The target is a type II toxin-antitoxin system PemK/MazF family toxin from bacteria.

Target sequence: MKPGDIILIRFPFSDAISSKKRPALLLQETKLSAGLHLLTVAMITSRIENPHLKGDVLLIDWEGAKLLHPSLVRLAKIATVDHDLAEKVLGSLSDKDLKMVKKNFRLMFHEWI

Starting antibody Fv, numbered sequentially along each chain: VH: EVQLVESGGGLVQPGGSLRLSCATSGFTIGEYGMSWVRQPPGKALEWLGFILDELDGSTTEYSASVKGRFSISRDNSQSILYLQMNTLRAEDSATYYCARDIDDLNVAEYWGQGTSVTVSS VL: DIVMTQSPSSLAVSAGEKVTMSCKSSQSLLIEKIKVNALAWYQQKPGQSPKLLIYWARMRASGVPDRFTGSGSGTDFTLTINGVQAEDLAVYYCKQWQKGHTFGGGTKLELK

Predicted complex (target, then binder):
């Protein structure tokens, strides 16, 4: 898996019995020597009606990315999860959508990059 | 198997309060947006409000007809969704349904069987 | 608020016939960039809770028979039942979620 991939991630909840699978955009994979393997991801949501948050990127080619619903990438909601919570790679962003994500990432984090 | 069961309906006087419960099973209640919808006898469906999943901050929204009088909450440990109804009026008489959205989409897929509320002197 | 108007209010058809019913919104439900419409169709059989049929104007929900199709865009939408069966006796509601959440008044389907 690589940055720009769409990963289906199981998010455990407080009861630790159930989990919901949600797509997320892979931003960074981090492997450390003590067996720590982390994924930094941006949340993807099908809640694409108004209002939108700063850093939201509506995906033009959500079908080509193998998403089940019209979706957006929410760059304001970044999380780090254990690699073991990744179920599979669904697909990847189109070049057009990836370009827009990169552009909006720069705008949102301008003070830092 | 996803199940939703409403309870707490009944007869209440105008100006009174009532809390409806929606017991859920077969899913983790905090993972999904959930809604309350009502239907007066012989009339159309009316959306009342929702609570978003935890990843979207559990934000609530309400229709203008009930905003300020009704509130939605949930108890994730007990897997129960609540509708607190205050300052009840005769026009609030209806069957009340809870519903669970598809994934994180604002579209109700699974519905309970409903609980009846009658507001009458 | 977006007003949803359904027509006709009721209709009666013979089993096996094709049925169409209309849903019109006071404002566009189209999300222009990706050409999808925030419109759903629900079926409510007598004495039962609503059942989701169609969402995003044309996507069938899980387990919904092929005879149900949704079409339209913008402000004009149609639910079509191709070959009506006895179990299709119900009231059909459209619902928008583009701005707020609004159901239409319903179309009651009866068999002759």
């Amino acid at each position: 898996m690589k940055p720009g991939d769409i990963i289906l991630i199981r998010f455990p909840f407080s009861d630790a019995i159930s989990s919901k699978k949600r797509p997320a955009l892979l931003l960074q994979e981090t492997k450390l020597s003590a067996g720590l393997h982390l994924l930094t991801v941006a949340m993807i949501t099908s809640r694409i009606e108004n209002p939108h948050l700063k850093g939201d990127v509506l995906l033009i080619d959500w079908e080509g990315a193998k998403l089940l619903h019209p979706s957006l990438v929410r760059l304001a909601k970044i999380a780090t999860v254990d690699h073991d919570l990744a179920e599979k790679v669904l697909g990847s962003l189109s070049d057009k959508d990836l370009k827009m994500v990169k552009k909006n990432f720069r705008l949102m984090f301008h003070e830092w990059i | 198997e996803v199940q939703l069961v409403e309870s707490g309906g009944g007869l209440v006087q105008p100006g009174g309060s009532l809390r409806l419960s929606c017991a859920t099973s077969g899913f983790t209640i905090g993972e999904y947006g959930m809604s309350w919808v009502r239907q007066p006898p012989g009339k159309a469906l009316e959306w009342l409000g929702f609570i978003l999943d935890e990843l979207d901050g559990s934000t609530t929204e309400y229709s203008a007809s009930v905003k300020g009088r009704f509130s939605i909450s949930r108890d994730n440990s007990q897997s129960i969704l609540y509708l607190q109804m205050n300052t009840l009026r005769a026009e609030d008489s209806a069957t009340y349904y809870c519903a669970r959205d598809i994934d994180d989409l604002n579209v109700a897929e699974y519905w309970g069987q409903g609980t009846s509320v009658t507001v009458s002197s | 608020d977006i007003v949803m108007t359904q027509s006709p209010s009721s209709l009666a058809v013979s089993a096996g016939e094709k049925v169409t019913m209309s849903c019109k919104s006071s404002q566009s439900l189209l999300i222009e960039k990706i050409k999808v419409n925030a419109l759903a169709w629900y079926q409510q059989k007598p004495g039962q809770s609503p059942k989701l049929l169609i969402y995003w104007a044309r996507m069938r929900a899980s387990g919904v028979p092929d005879r149900f199709t949704g079409s339209g865009s913008g402000t004009d939408f149609t639910l079509t039942i191709n070959g009506v069966q006895a179990e299709d006796l119900a009231v059909y509601y459209c619902k928008q979620w583009q701005k707020g959440h609004t159901f239409g008044g319903g179309t009651k389907l009866e068999l002759k």

All structures and binding outcomes here are computed, and none has been checked by experiment.

The first mutant pairs heavy L52Y with light K33N, and its predicted affinity is compromised. In CDR-H2, Tyr52 rests against target Arg47 as the leucine does. In CDR-L1, Lys33 lies against target Leu58, whereas Asn33 only grazes Leu58 and Ile60. The shorter side chain may cover this hydrophobic patch less well, but either swap could be responsible. Neither is kept.

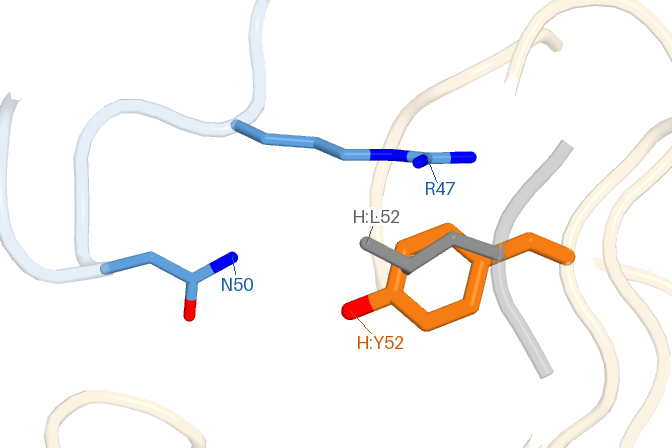
Heavy L52Y beside target Arg47 and Asn50, with the old side chain gray, the new one orange and target residues blue. These views use one predicted model apiece and draw its polar contacts as dashes; the discussion ignores those that don't recur across predictions.

For heavy Y32A with heavy L105W, the call is that predicted binding is sharply down. Beforehand, Tyr32 in CDR-H1 leans on target Lys20, and Leu105 in CDR-H3 on target Ser46. The mutant cannot be placed reliably on the target, so there are no new contacts to explain the drop. Lost aromatic packing and crowding by tryptophan are both plausible. The starting design stays.

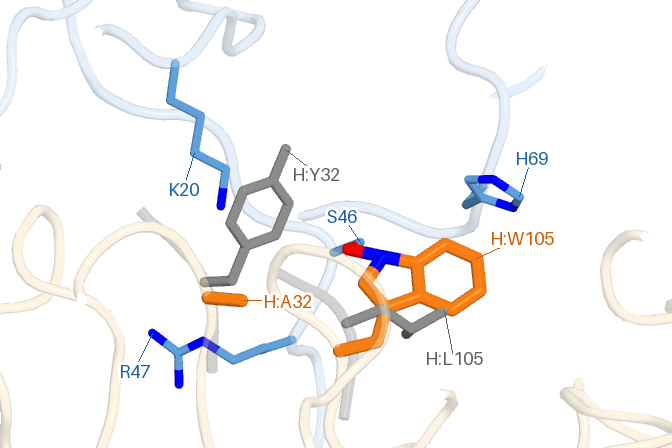
Heavy L105W and Y32A with target Lys20, Ser46, Arg47 and His69.

Predicted affinity after heavy T28N stands about level with that of the best design so far. Thr28 in CDR-H1 skims target Ser19, while Asn28 hydrogen-bonds to target Ser18. A bond at the rim may gain little over one to water. The swap is not carried forward.

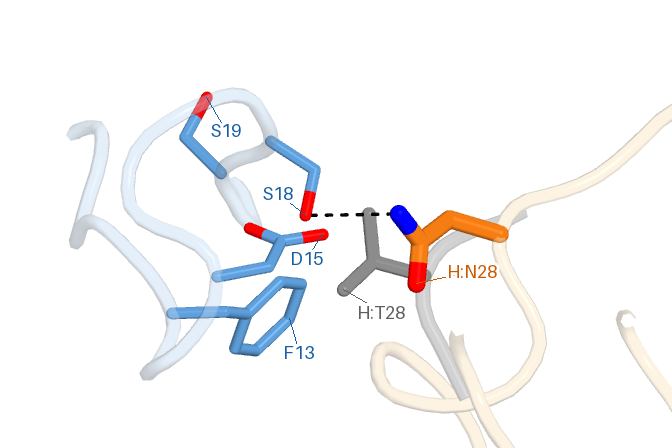
Heavy T28N with target Phe13, Asp15, Ser18 and Ser19.

Heavy L105V gets a computed call of better. The smaller, branched valine sits against target His69 instead of Ser46, and its CDR-H3 neighbors adjust. Heavy Asp104 gains a salt bridge and a backbone-to-backbone hydrogen bond with target Arg47. Heavy Asp103 trades its hydrogen bonds to target Lys20 and His69 for a salt bridge to Lys20, and heavy Glu31 loses its bond to that lysine's backbone. Valine may let the loop settle more snugly. This becomes the best design so far.

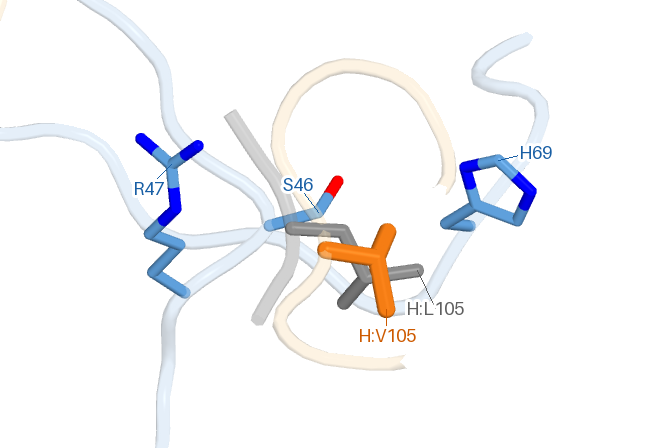
Heavy L105V with target Ser46, Arg47 and His69.

Built from that design, the mutant with heavy G30E and N106D is predicted to be the weaker binder. Gly30 in CDR-H1 only brushes target Phe13, and Glu30 brings a negative charge near target Asp15. Asn106 in CDR-H3 hydrogen-bonds to target Arg47 and Glu49; Asp106 forms a salt bridge with the arginine but also sits close to the glutamate. Repulsion at either site could outweigh the new bridge. Both swaps are dropped.

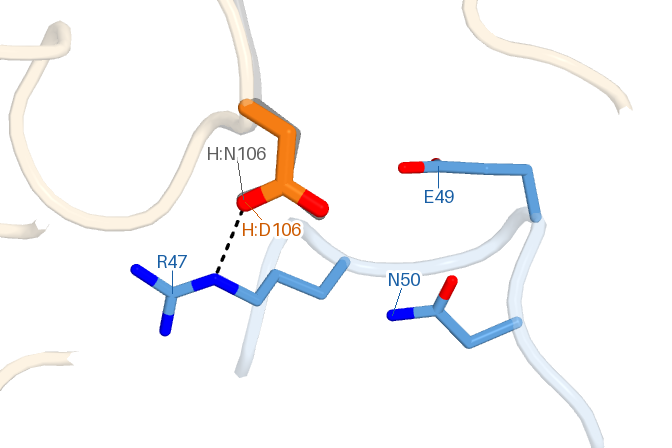
Heavy N106D with target Arg47, Glu49 and Asn50.

With heavy D104N and light Y55K, modelled affinity is compromised. Heavy Asp104 forms salt bridges with target Arg22 and Arg47. Neutral asparagine gives these up, although it hydrogen-bonds along target Ile44 to Arg47. In the light framework, Lys55 still touches target His69 but lacks the tyrosine's hydrogen bond to it. Removing an acid between arginines is a likely cost, though it is not tested alone. Neither swap is kept.

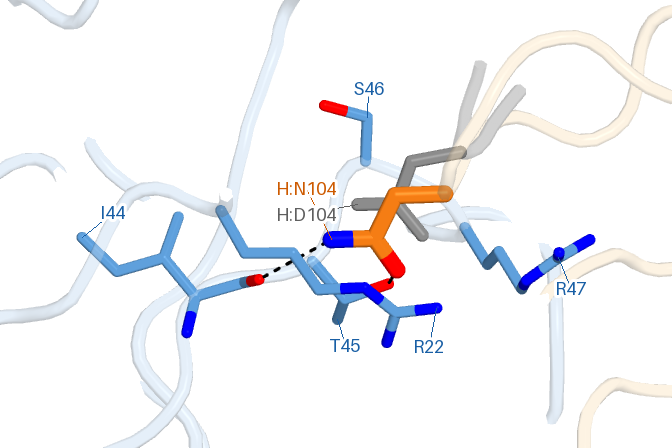
Heavy D104N with target Arg22, Ile44, Thr45, Ser46 and Arg47.

The call for heavy Y32W is that predicted binding is flat. In the best design so far, heavy Tyr32 has no persistent contact with the target, and the larger tryptophan only just reaches target Lys20. The extra ring seems to find little to cover, and tyrosine stays.

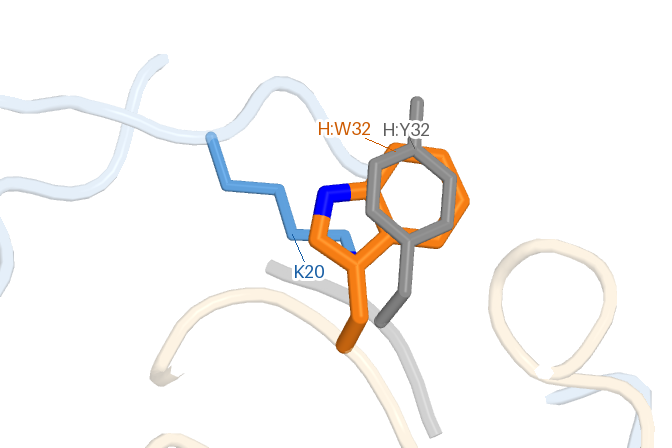
Heavy Y32W with target Lys20.

After heavy D53N and E54G, expected affinity stands below that of the best design so far. Asp53 in CDR-H2 pairs with the positive charges of target Lys20, Arg22 and Arg47, whereas Asn53 merely skirts the arginines. Heavy Glu54 has only a glancing contact with target Phe13, which glycine loses. Salt bridges from heavy Asp56 to target Arg22 and heavy Asp103 to target Lys20 also disappear. Taking negative charge away from this basic patch probably explains the loss, though glycine could also loosen the loop. Both acids stay.

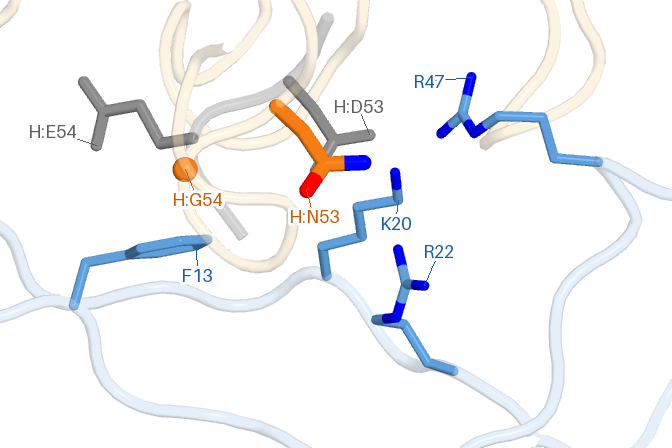
Heavy D53N and E54G with target Phe13, Lys20, Arg22 and Arg47.

Heavy D56E draws a computed call of no real difference. Asp56 in CDR-H2 forms salt bridges with target Arg22, Arg47 and Lys77; the longer glutamate pairs with Arg74 and Lys77. Elsewhere, heavy Glu31 gains hydrogen bonds to target Ser18 and Ser19, while heavy Asp103 and Asp104 lose their bridges to target Lys20 and Arg47, respectively. The basic patch appears broad enough for either acid. Aspartate is retained.

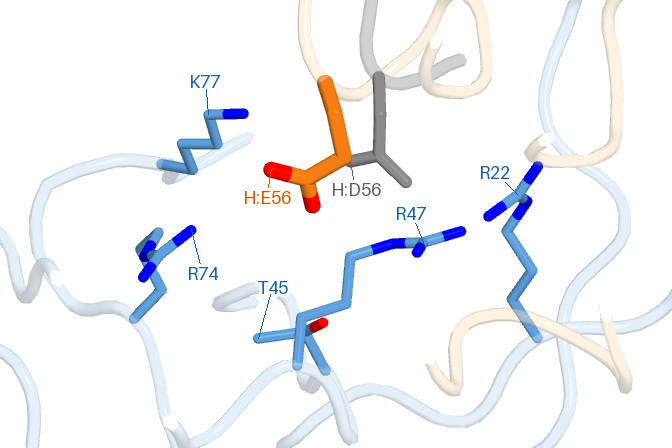
Heavy D56E with target Arg22, Thr45, Arg47, Arg74 and Lys77.

The mutant with light M59R and Q98S, built from the best design so far, is predicted to be the stronger binder. Met59 in CDR-L2 lies against target Trp62 and Pro70. Arg59 instead hydrogen-bonds to target His69 and the backbone of Leu68, while light Tyr55 loses its own bond to that histidine. In CDR-L3, Gln98 grazes target Glu49 and Asn50, and Ser98 only Glu49. Heavy Asn106 gains a hydrogen bond to target Asn50. Arginine's reach and donor groups may suit this target loop, but the smaller serine could contribute too. Both swaps are carried forward.

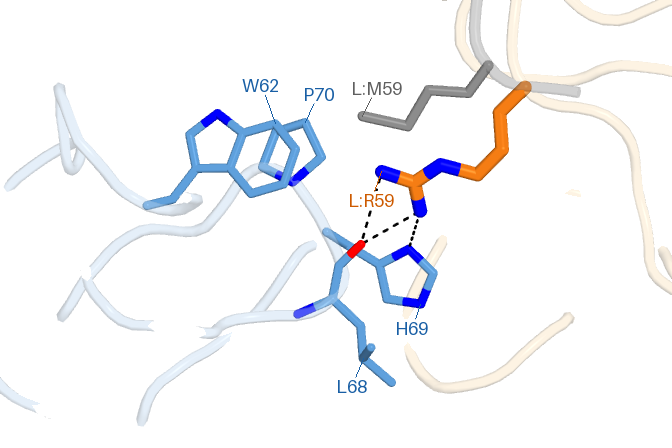
Light M59R with target Trp62, Leu68, His69 and Pro70.

For heavy G33N with heavy L52E, predicted affinity is compromised. Position 33 in CDR-H1 scarcely meets target Arg47 before or after. Heavy Glu52 replaces leucine's nonpolar contact with that arginine by a salt bridge, and heavy Glu61 also pairs with it, but heavy Asp53 and Asp56 lose their bridges to it. The added acid seems to compete for a charge that already has partners, though replacing glycine may also strain the loop. Neither swap is kept.

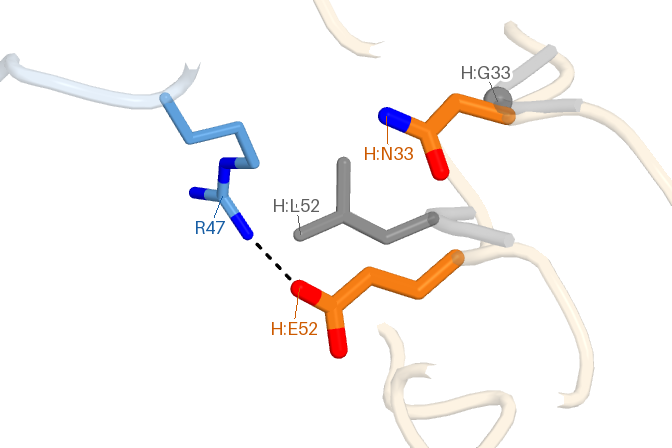
Heavy L52E and G33N with target Arg47.

The call for heavy D103E is that modelled binding is far down. In the best design so far, Asp103 in CDR-H3 nestles against target His69 and hydrogen-bonds to it, while its backbone bonds to target Lys20. Glu103 leaves the histidine to lie along the lysine and form a salt bridge. A similar trade of bonds accompanies the predicted gain from heavy L105V, so the contacts do not fully explain this drop. The extra methylene may fit the loop poorly. Aspartate stays.

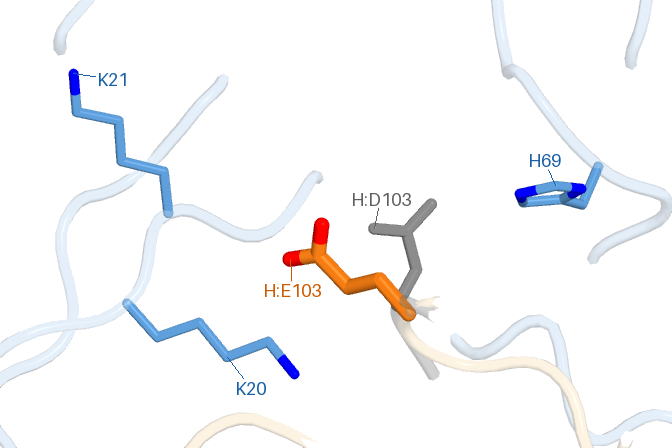
Heavy D103E with target Lys20, Lys21 and His69.

Predicted affinity after heavy G30R and L55M stands above that of the best design so far. Heavy Gly30 makes no lasting contact, whereas Arg30 lies on target Phe13 and forms a salt bridge with Asp15, the acid that heavy Glu30 faces in the earlier mutant. In CDR-H2, Met55 keeps leucine's contacts with target Phe11 and Arg22 and its backbone bond to Lys77, and also reaches target Met43. Complementary charge and wider hydrophobic contact may both help, in shares that cannot be separated. Both swaps are kept.

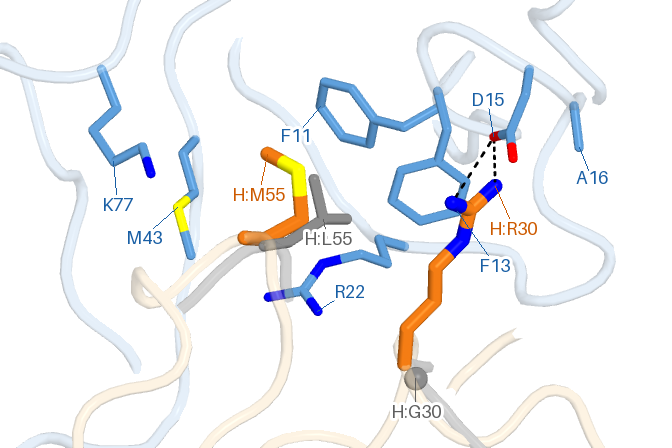
Heavy L55M and G30R with target Phe11, Phe13, Asp15, Arg22, Met43 and Lys77.

Heavy Y32W with light K99N gets a computed call of essentially no difference. Heavy Tyr32 now rests on target Lys20, and tryptophan does the same. Light position 99 in CDR-L3 has no stable target contact as either lysine or asparagine. Neither swap is adopted.

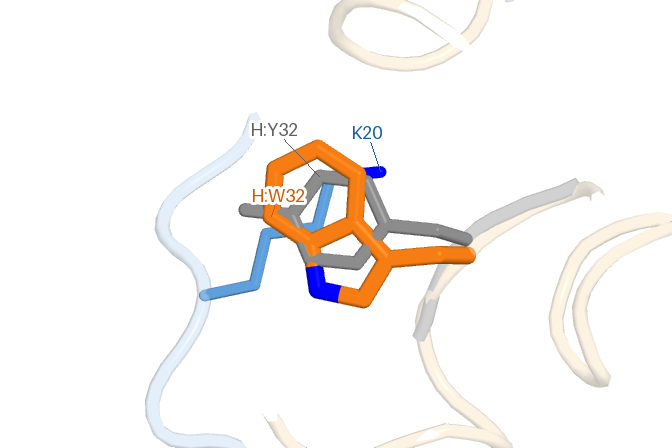
Heavy Y32W beside target Lys20.

The best design overall carries heavy G30R, L55M and L105V with light M59R and Q98S. It is predicted to bind far better than the start, and its interface is modelled with confidence.

Final sequence: VH: EVQLVESGGGLVQPGGSLRLSCATSGFTIREYGMSWVRQPPGKALEWLGFILDEMDGSTTEYSASVKGRFSISRDNSQSILYLQMNTLRAEDSATYYCARDIDDVNVAEYWGQGTSVTVSS VL: DIVMTQSPSSLAVSAGEKVTMSCKSSQSLLIEKIKVNALAWYQQKPGQSPKLLIYWARRRASGVPDRFTGSGSGTDFTLTINGVQAEDLAVYYCKQWSKGHTFGGGTKLELK

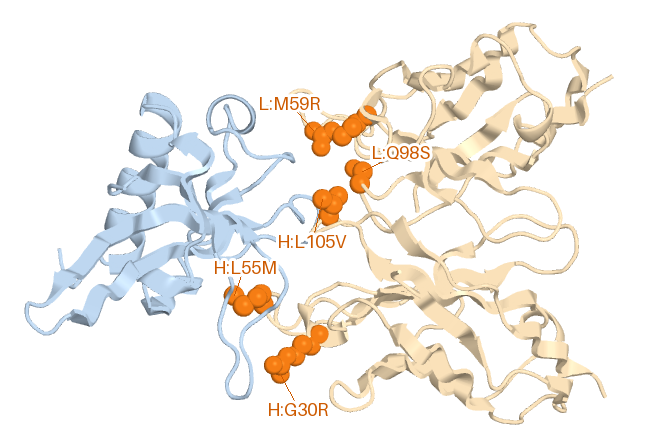
The whole final complex, with the target pale blue, the binder pale orange and side chains that differ from the start as orange spheres.

Against this target, the predictions favor acids facing the basic patch around target Arg22 and Arg47: aspartate at heavy 53 and 104, and either acid at heavy 56. Beside target Arg47 they favor neutral heavy Leu52 and Asn106. Around target His69 they favor short heavy Asp103 and compact heavy Val105, flanked by light Tyr55 and the hydrogen-bonding light Arg59. Heavy Arg30 complements target Phe13 and Asp15, and flexible, nonpolar heavy Met55 covers target Phe11 and Met43. Light Ile31, Lys33, Ile34 and Trp56 supply packing across target Ile48, Leu58, Ile60 and Pro70. Of these preferences, only those at heavy 56, 103 and 105 rest on single swaps.

The predictions argue most directly against lengthening heavy Asp103. Paired swaps also caution against neutralizing heavy Asp53 or Asp104, adding acids at heavy 30, 52 or 106, and combining alanine at heavy 32 with tryptophan at heavy 105. Little is expected from asparagine at heavy 28 or light 99, or from a larger ring at heavy 32.